Side-chain swaps in a minibinder against a gamma-glutamylcyclotransferase family protein

The target is a gamma-glutamylcyclotransferase family protein from Gemmataceae.

Target sequence: MKWLFVYGSLRRGQENHHWLAGQRFQGEAVTRKCYRLVQHAGYPALVVAKSEQEAQTIAGEVWEVTEECLAALDAFEEVPRLYVRQSVCLADSWPQEVEAYFLSPQQADWAAGNKMPQGKSAKSV

Starting binder sequence: SEEERARRAANITVAYRVLRRAADEAAKTDPERGDRILITAYLLRKSGGRLSEEGVEELRRVLRAGRYSEPELRASREIIRAQ

Backbone model:
């Protein structure tokens, strides 16, 4: 079993929540002020903040998930090309290490304006 | 209807596989093109079948550049038509 923080379309009531069907809700959570949400092709994506000024706290949910569910989620999030799964620092303590999906380093560079991902044109300015 | 929803879901699945395989193949020699195709595949599945105009053009380019079975072509063209 793994513990996963979700902050976007996987949350309860959101369009992709069905990927967590049968998994165990552990509670609402907020990250420490270390991260930023960026828009990646119209969806929120978590990145490590480059400075304290841009850092935010991010609200979400913690779920206990099976390894089978996690494998399906990794495939759904296109790990490792688009997203990577790694530890996330939450404001409150939890019984186990909690992970989250972060935008991959390459995609984070593109979100900073170096190269254009699909759905946005770096060439149209 | 239930039949229309099932057909849409099946078309998304097939079109996703077309895009995903094309992305893997493109990445061997052109990682940037591979990533553009992969983002298109990702968005198609995550949105439940919606593509931007850029995503539609990417799917069209993939279909022109490769060889696909008739079911693959039909599903992909249905996705394009539905936008």
């Amino acid at each position: 079993m793994k513990w996963l923080f979700v902050y976007g379309s996987l949350r309860r009531g959101q369009e992709n929540h069905h990927w967590l069907a049968g998994q165990r809700f552990q509670g609402e959570a907020v990250t420490r002020k270390c991260y930023r949400l960026v828009q990646h092709a119209g969806y929120p994506a978590l990145v490590v903040a480059k400075s304290e000024q841009e850092a935010q706290t991010i609200a979400g949910e913690v779920w206990e998930v099976t390894e089978e569910c996690l494998a399906a989620l990794d495939a759904f999030e296109e790990v490792p090309r688009l997203y990577v799964r790694q530890s996330v620092c939450l404001a409150d303590s939890w019984p186990q290490e909690v992970e989250a999906y972060f935008l991959s380093p390459q995609q984070a560079d593109w979100a900073a304006g170096n190269k254009m991902p699909q759905g946005k044109s770096a060439k149209s300015v | 209807s239930e039949e229309e929803r099932a057909r849409r879901a099946a078309n998304i699945t097939v079109a996703y596989r077309v895009l995903r395989r094309a992305a893997d193949e493109a990445a061997k020699t052109d990682p940037e093109r591979g990533d553009r195709i992969l983002i298109t595949a990702y968005l198609l599945r995550k949105s439940g079948g919606r593509l931007s105009e850029e995503g539609v053009e990417e799917l069209r380019r993939v279909l022109r550049a490769g060889r696909y079975s008739e079911p693959e072509l039909r599903a992909s063209r249905e996705i394009i038509r539905a936008q």

All structures and binding outcomes described here are computed predictions, not measurements.

The first design makes the swap R45F in the binder's second helix. Arg45 hydrogen-bonds to the backbone of target Ala75, rests against Phe76 and forms a salt bridge with Glu78. The swap is predicted to diminish binding sharply. No reliable bound arrangement emerges, plausibly because phenylalanine supplies neither the charge nor the hydrogen bond. The starting binder remains the reference, the best design so far, on which each new one is built.

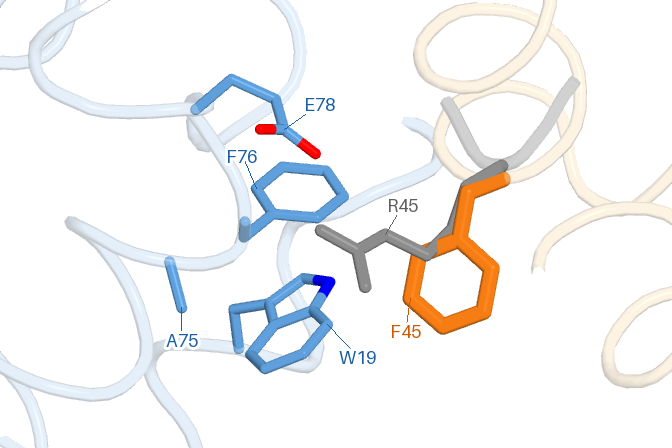
R45F, with the old side chain in gray, the new in orange, and target Trp19, Ala75, Phe76 and Glu78 in blue. Throughout, dashed lines are the polar contacts of just the one model drawn; a bond that most other predictions lack is treated as absent in the text.

Next comes A27Y/Y42H. Binder Ala27, on the first helix, only grazes target Arg81. Binder Tyr42, on the second, hydrogen-bonds to target Glu77 and lies against it, Glu78, Leu82 and Tyr83. The pair is favored by the calculation and becomes the reference. Tyr27 now leans on target Arg81, while His42 hydrogen-bonds to the backbone of target Phe76 and still touches Glu77, Glu78 and Leu82. The smaller polar ring may suit this acidic patch, though either swap could be responsible.

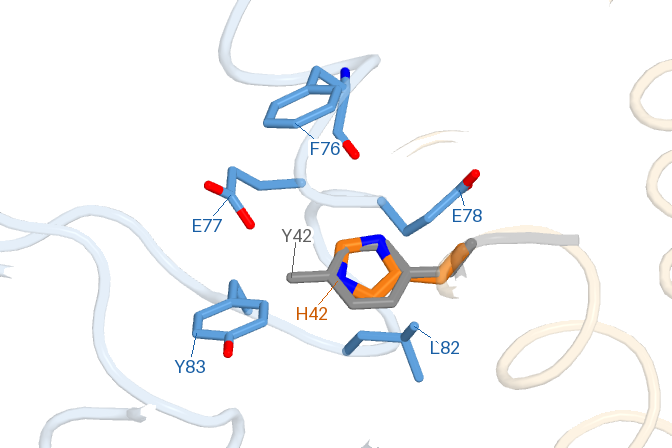
Y42H among target Phe76, Glu77, Glu78, Leu82 and Tyr83.

Y27Q replaces the ring lying against target Arg81 with an amide. This is predicted to be neutral, and the reference keeps Tyr27. Gln27 both touches and hydrogen-bonds to that arginine, suggesting that an aromatic ring is not essential here.

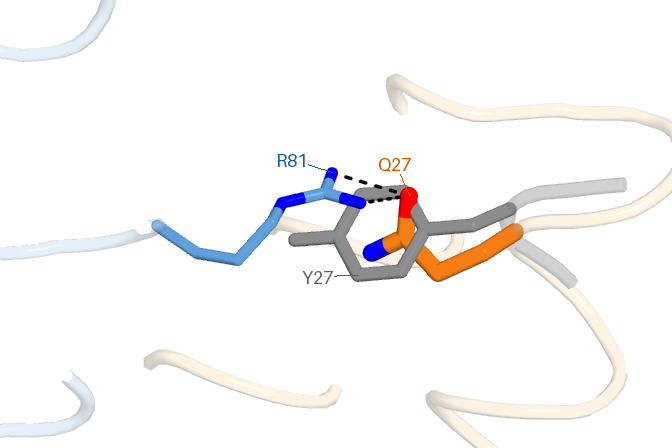
Y27Q beside target Arg81.

In L38N/R45K, the binder exchanges Leu38, nestled against target Glu78, Arg81 and Leu82, and Arg45, which rests on target Phe76. The design is predicted to bind far more weakly and is dropped. It cannot be placed on the target with confidence. Asparagine may be too polar for the leucine's seat, and lysine lacks arginine's flat guanidinium group, but their effects cannot be separated.

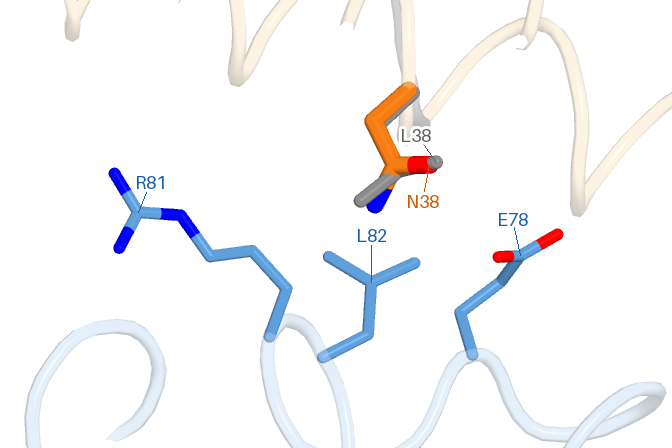
L38N laid onto the earlier design's pose, with target Glu78, Arg81 and Leu82.

Y27A/S47N alters binder Tyr27, which contacts target Arg81, and binder Ser47, which brushes target Glu15 and Tyr43. Predicted binding is about the same, so the reference stands. Ala27 scarcely reaches target Arg81, and Asn47 only skims target Glu15. The binder shifts, and its Asp24 forms a salt bridge with that arginine, perhaps offsetting the missing ring. This hints that Y42H matters more in the earlier pair, without isolating it.

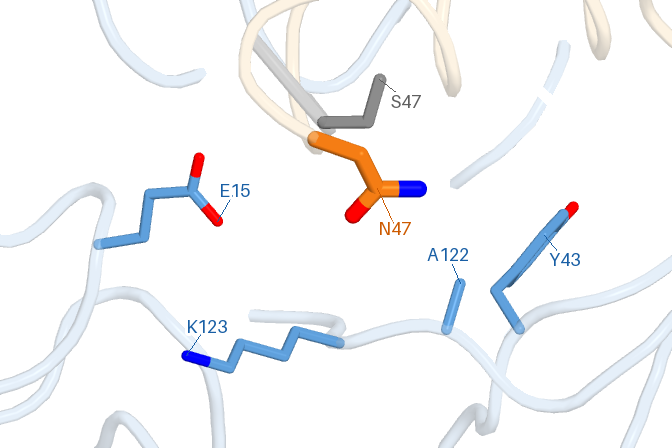
S47N with target Glu15, Tyr43, Ala122 and Lys123.

I39M changes a second-helix isoleucine that sits against target Leu82. The calculation strongly disfavors it, and Ile39 stays. Yet Met39 keeps that contact and adds target His40, while binder Asp35 gains a hydrogen bond to target Gln106. The contacts do not explain the result.

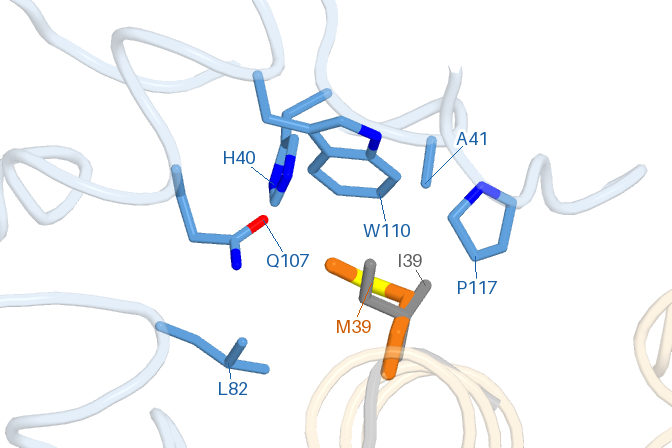
I39M amid target His40, Ala41, Leu82 and Trp110.

The next design is Y27E/K46L. Binder Tyr27 lies on target Arg81. Binder Lys46 makes backbone hydrogen bonds with target Asn16 and Tyr43, runs along Tyr43 and Phe76, and forms a salt bridge with Glu77. The pair is predicted to be highly deleterious and is discarded. No dependable pose is found. Leucine cannot pair with target Glu77, which is a likely cost, although Y27E may contribute.

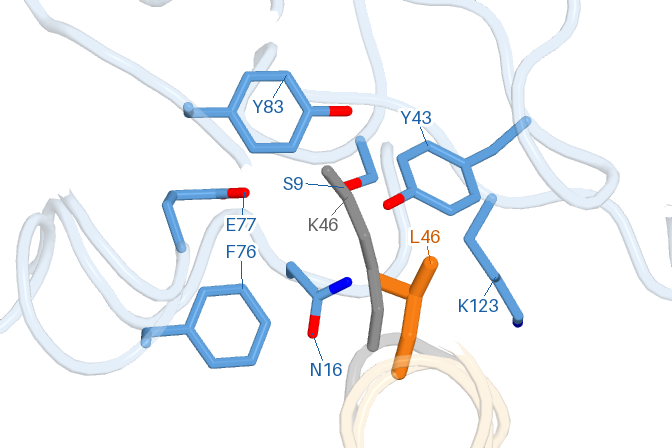
K46L with target Asn16, Tyr43, Phe76 and Glu77.

P31E/D35S falls early in the second helix. Binder Pro31 has no lasting target contact, and Asp35 only brushes target Arg81 and Gln107. Together the swaps are predicted to boost binding, and both enter the reference. Glu31 hydrogen-bonds to target Gln106, while Ser35 hydrogen-bonds to target Gln107 and touches Trp110. Target Arg81 also gains a salt bridge with binder Asp24, though the like charge of binder Arg20 comes close. Better pairing with the glutamines may explain the gain, which belongs to the two swaps jointly.

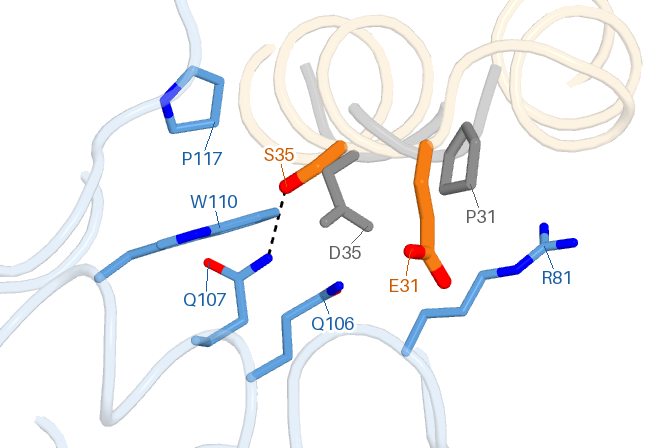
P31E and D35S with target Arg81, Gln106, Gln107 and Trp110.

R20N/H42R changes two neighbors of the target's acidic patch. Binder Arg20 pairs with target Glu78 near Arg81, and binder His42 bonds to the backbone of target Phe76 while touching Glu77, Glu78 and Leu82. This design is predicted to bind more weakly and is set aside. Arg42 gains a salt bridge with target Glu77 but loses the backbone bond, Asn20 hardly reaches target Glu78, and binder Arg45 leaves target Phe76. The new charge pair apparently does not repay those losses.

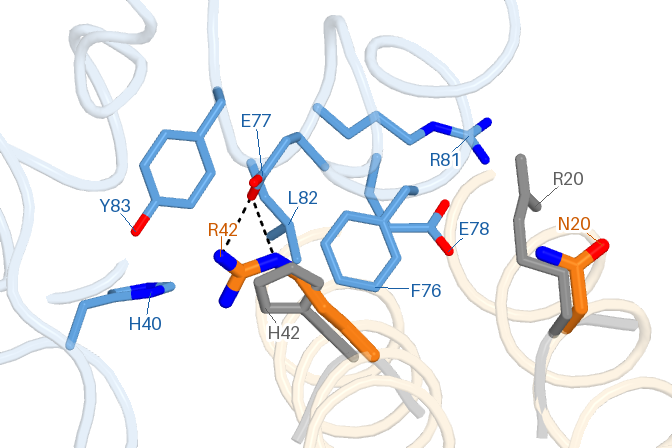
R20N and H42R with target Phe76, Glu77, Glu78 and Arg81.

T40V replaces a hydroxyl with a methyl at a second-helix position that makes no persistent target contact. The swap is predicted to be beneficial and joins the reference. Val40 has no persistent contact either, so the interface offers no explanation. One possibility is that valine helps the binder's own helices pack.

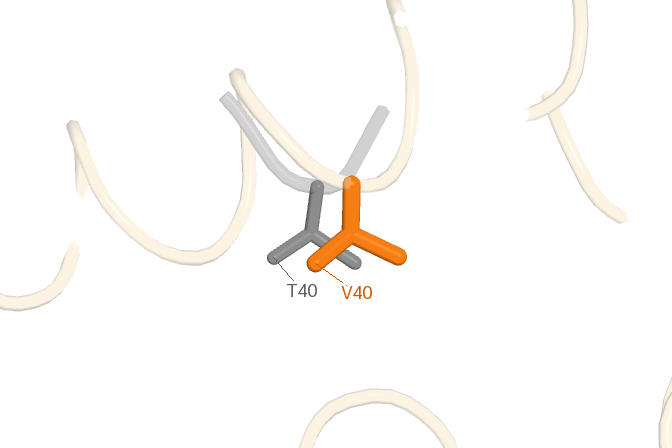
T40V, with no target residue near enough to draw.

With Y27M, a flexible side chain takes the place of the ring against target Arg81. It is disfavored by the calculation, so Tyr27 is retained. Met27 still lies against the arginine, leaving the cause unclear. Tyrosine and glutamine have polar tips, but alanine is tolerated alongside S47N, so a simple need for polarity does not fit.

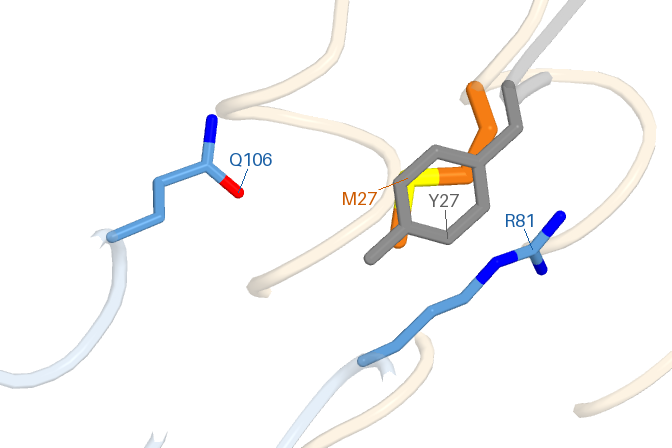
Y27M near target Arg81 and Gln106.

R20Y/R45V replaces two binder arginines that form salt bridges with target Glu78; Arg45 also touches target Phef76. The swaps are predicted to diminish binding greatly and are not kept. The binder adopts a different pose, with Tyr20 against target Cys89 and Val45 lacking a regular partner. The arginines probably help orient the binder on the acidic patch.

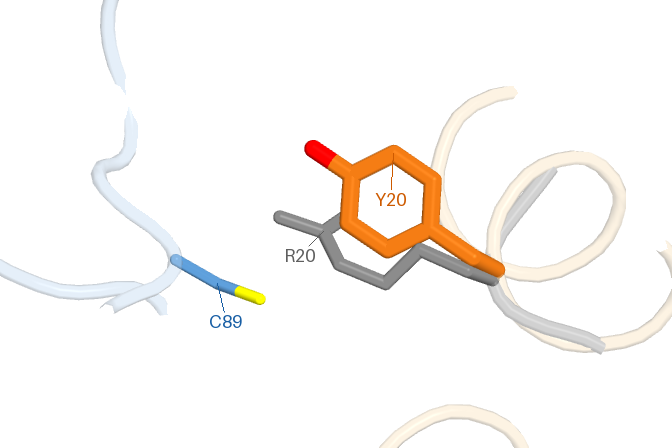
R20Y near target Cys89, with the old binder laid onto the new pose.

L38Y/R45M revisits binder Leu38, set against target Glu78, Arg81 and Leu82, and binder Arg45, the partner of target Phe76 and Glu78. The calculation heavily disfavors this design, leaving the reference unchanged. No convincing complex forms in the model. Tyrosine may crowd the leucine's site, and methionine cannot form a salt bridge; either might account for the result.

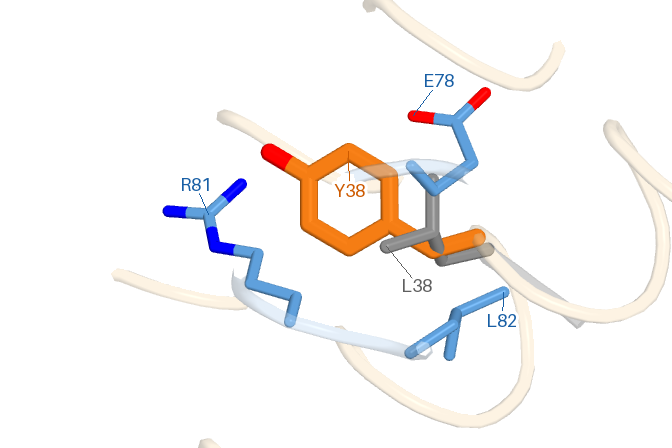
L38Y laid onto the earlier design's pose, with target Glu78, Arg81 and Leu82.

I39L moves a branch in binder Ile39, which now touches target His40, Leu82 and Trp110. Weaker binding is predicted, and isoleucine stays. Leu39 trades those partners for target Ala41, while binder Glu32 picks up target Pro117. Since methionine is also disfavored, the site seems to need isoleucine's particular shape as well as its hydrophobicity.

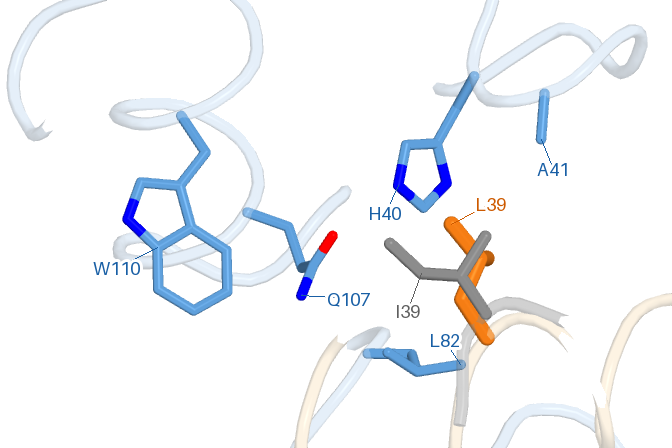
I39L among target His40, Ala41, Leu82 and Trp110.

Y27Q/L43I changes the tyrosine on target Arg81 and the leucine on target Ala41 and Tyr43. The combination is predicted to be neutral, and the reference holds. Gln27 again hydrogen-bonds to the arginine, and Ile43 keeps the leucine's partners. Position 43 appears less particular about branching than position 39.

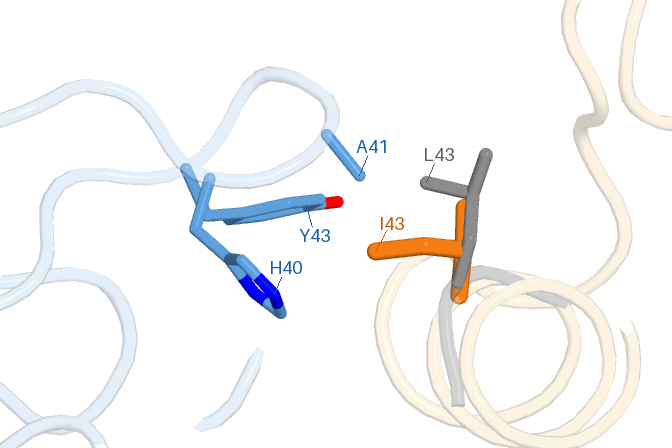
L43I beside target His40, Ala41 and Tyr43.

In S35T/L43R, the binder residues replaced are Ser35, hydrogen-bonded to target Gln107, and Leu43, resting on target Ala41 and Tyr43. The pair is predicted to be deleterious and is not carried forward. Thr35 loses the hydrogen bond, and Arg43 bonds to the backbone of target Ala41 but leaves Tyr43. Elsewhere, binder His42 switches its hydrogen bond from target Phe76 to Glu77, and binder Asp24 loses its salt bridge. Either swap may unsettle the fit along the helix.

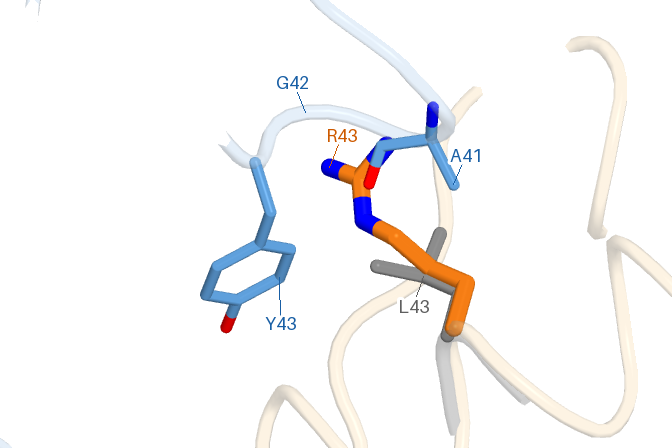
L43R with target Ala41, Gly42 and Tyr43.

L38I/L43I puts isoleucine in place of binder Leu38, which contacts target Glu78, Arg81 and Leu82, and binder Leu43, which contacts target Ala41 and Tyr43. The design is predicted to bind much more weakly and is rejected. Ile43 keeps its partners, whereas Ile38 loses target Arg81. Because L43I is tolerated alongside Y27Q, L38I is the likelier cause, perhaps because branching near the backbone fits this spot poorly.

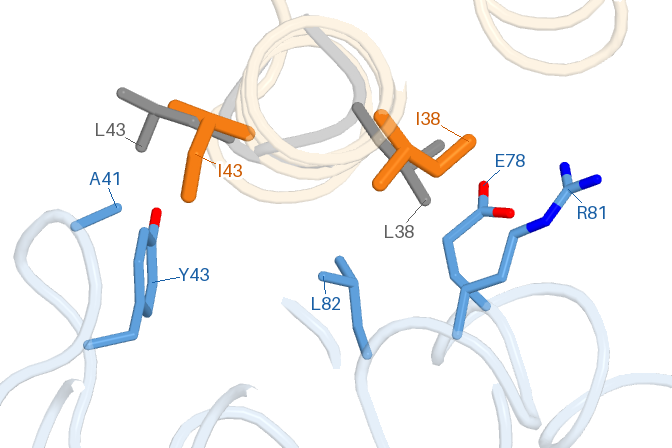
L38I and L43I with target Ala41, Tyr43, Glu78, Arg81 and Leu82.

The best design overall carries A27Y/P31E/D35S/T40V/Y42H. It is predicted to bind far more tightly than the starting binder, with a confidently modelled interface.

Final binder sequence: SEEERARRAANITVAYRVLRRAADEAYKTDEERGSRILIVAHLLRKSGGRLSEEGVEELRRVLRAGRYSEPELRASREIIRAQ

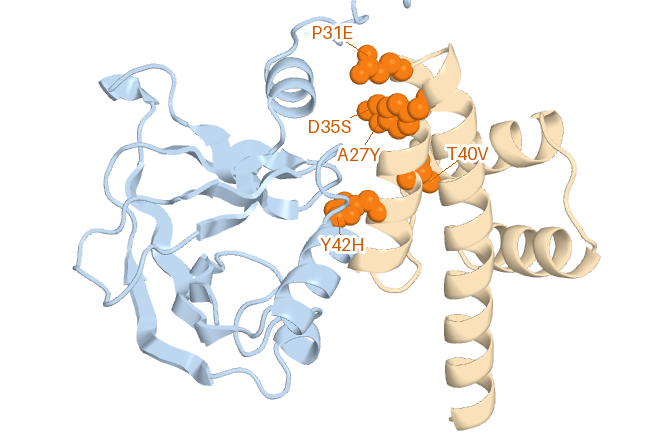
The final complex, with the target in pale blue, the binder in pale orange and the side chains that differ from the start as orange spheres.

Against this target, the predictions favor a binder whose second helix presents closely fitted aliphatic side chains: Leu38 against target Glu78, Arg81 and Leu82, Ile39 against target His40, Leu82 and Trp110, and leucine or isoleucine at 43 against target Ala41 and Tyr43. They also favor positive charge around the acidic patch, with binder Arg20 and Arg45 meeting target Glu78 and binder Lys46 meeting target Glu77, although only Arg45 is tested alone.

As parts of paired swaps, the calculation favors binder His42 facing the backbone of target Phe76, and binder Glu31 and Ser35 facing target Gln106 and Gln107. Tyrosine or glutamine serves at binder position 27, and valine is preferred to threonine at 40. The predictions argue against removing the basic side chains, replacing Leu38 or Ile39 even with an isomer, putting methionine at 27, or combining threonine at 35 with arginine at 43.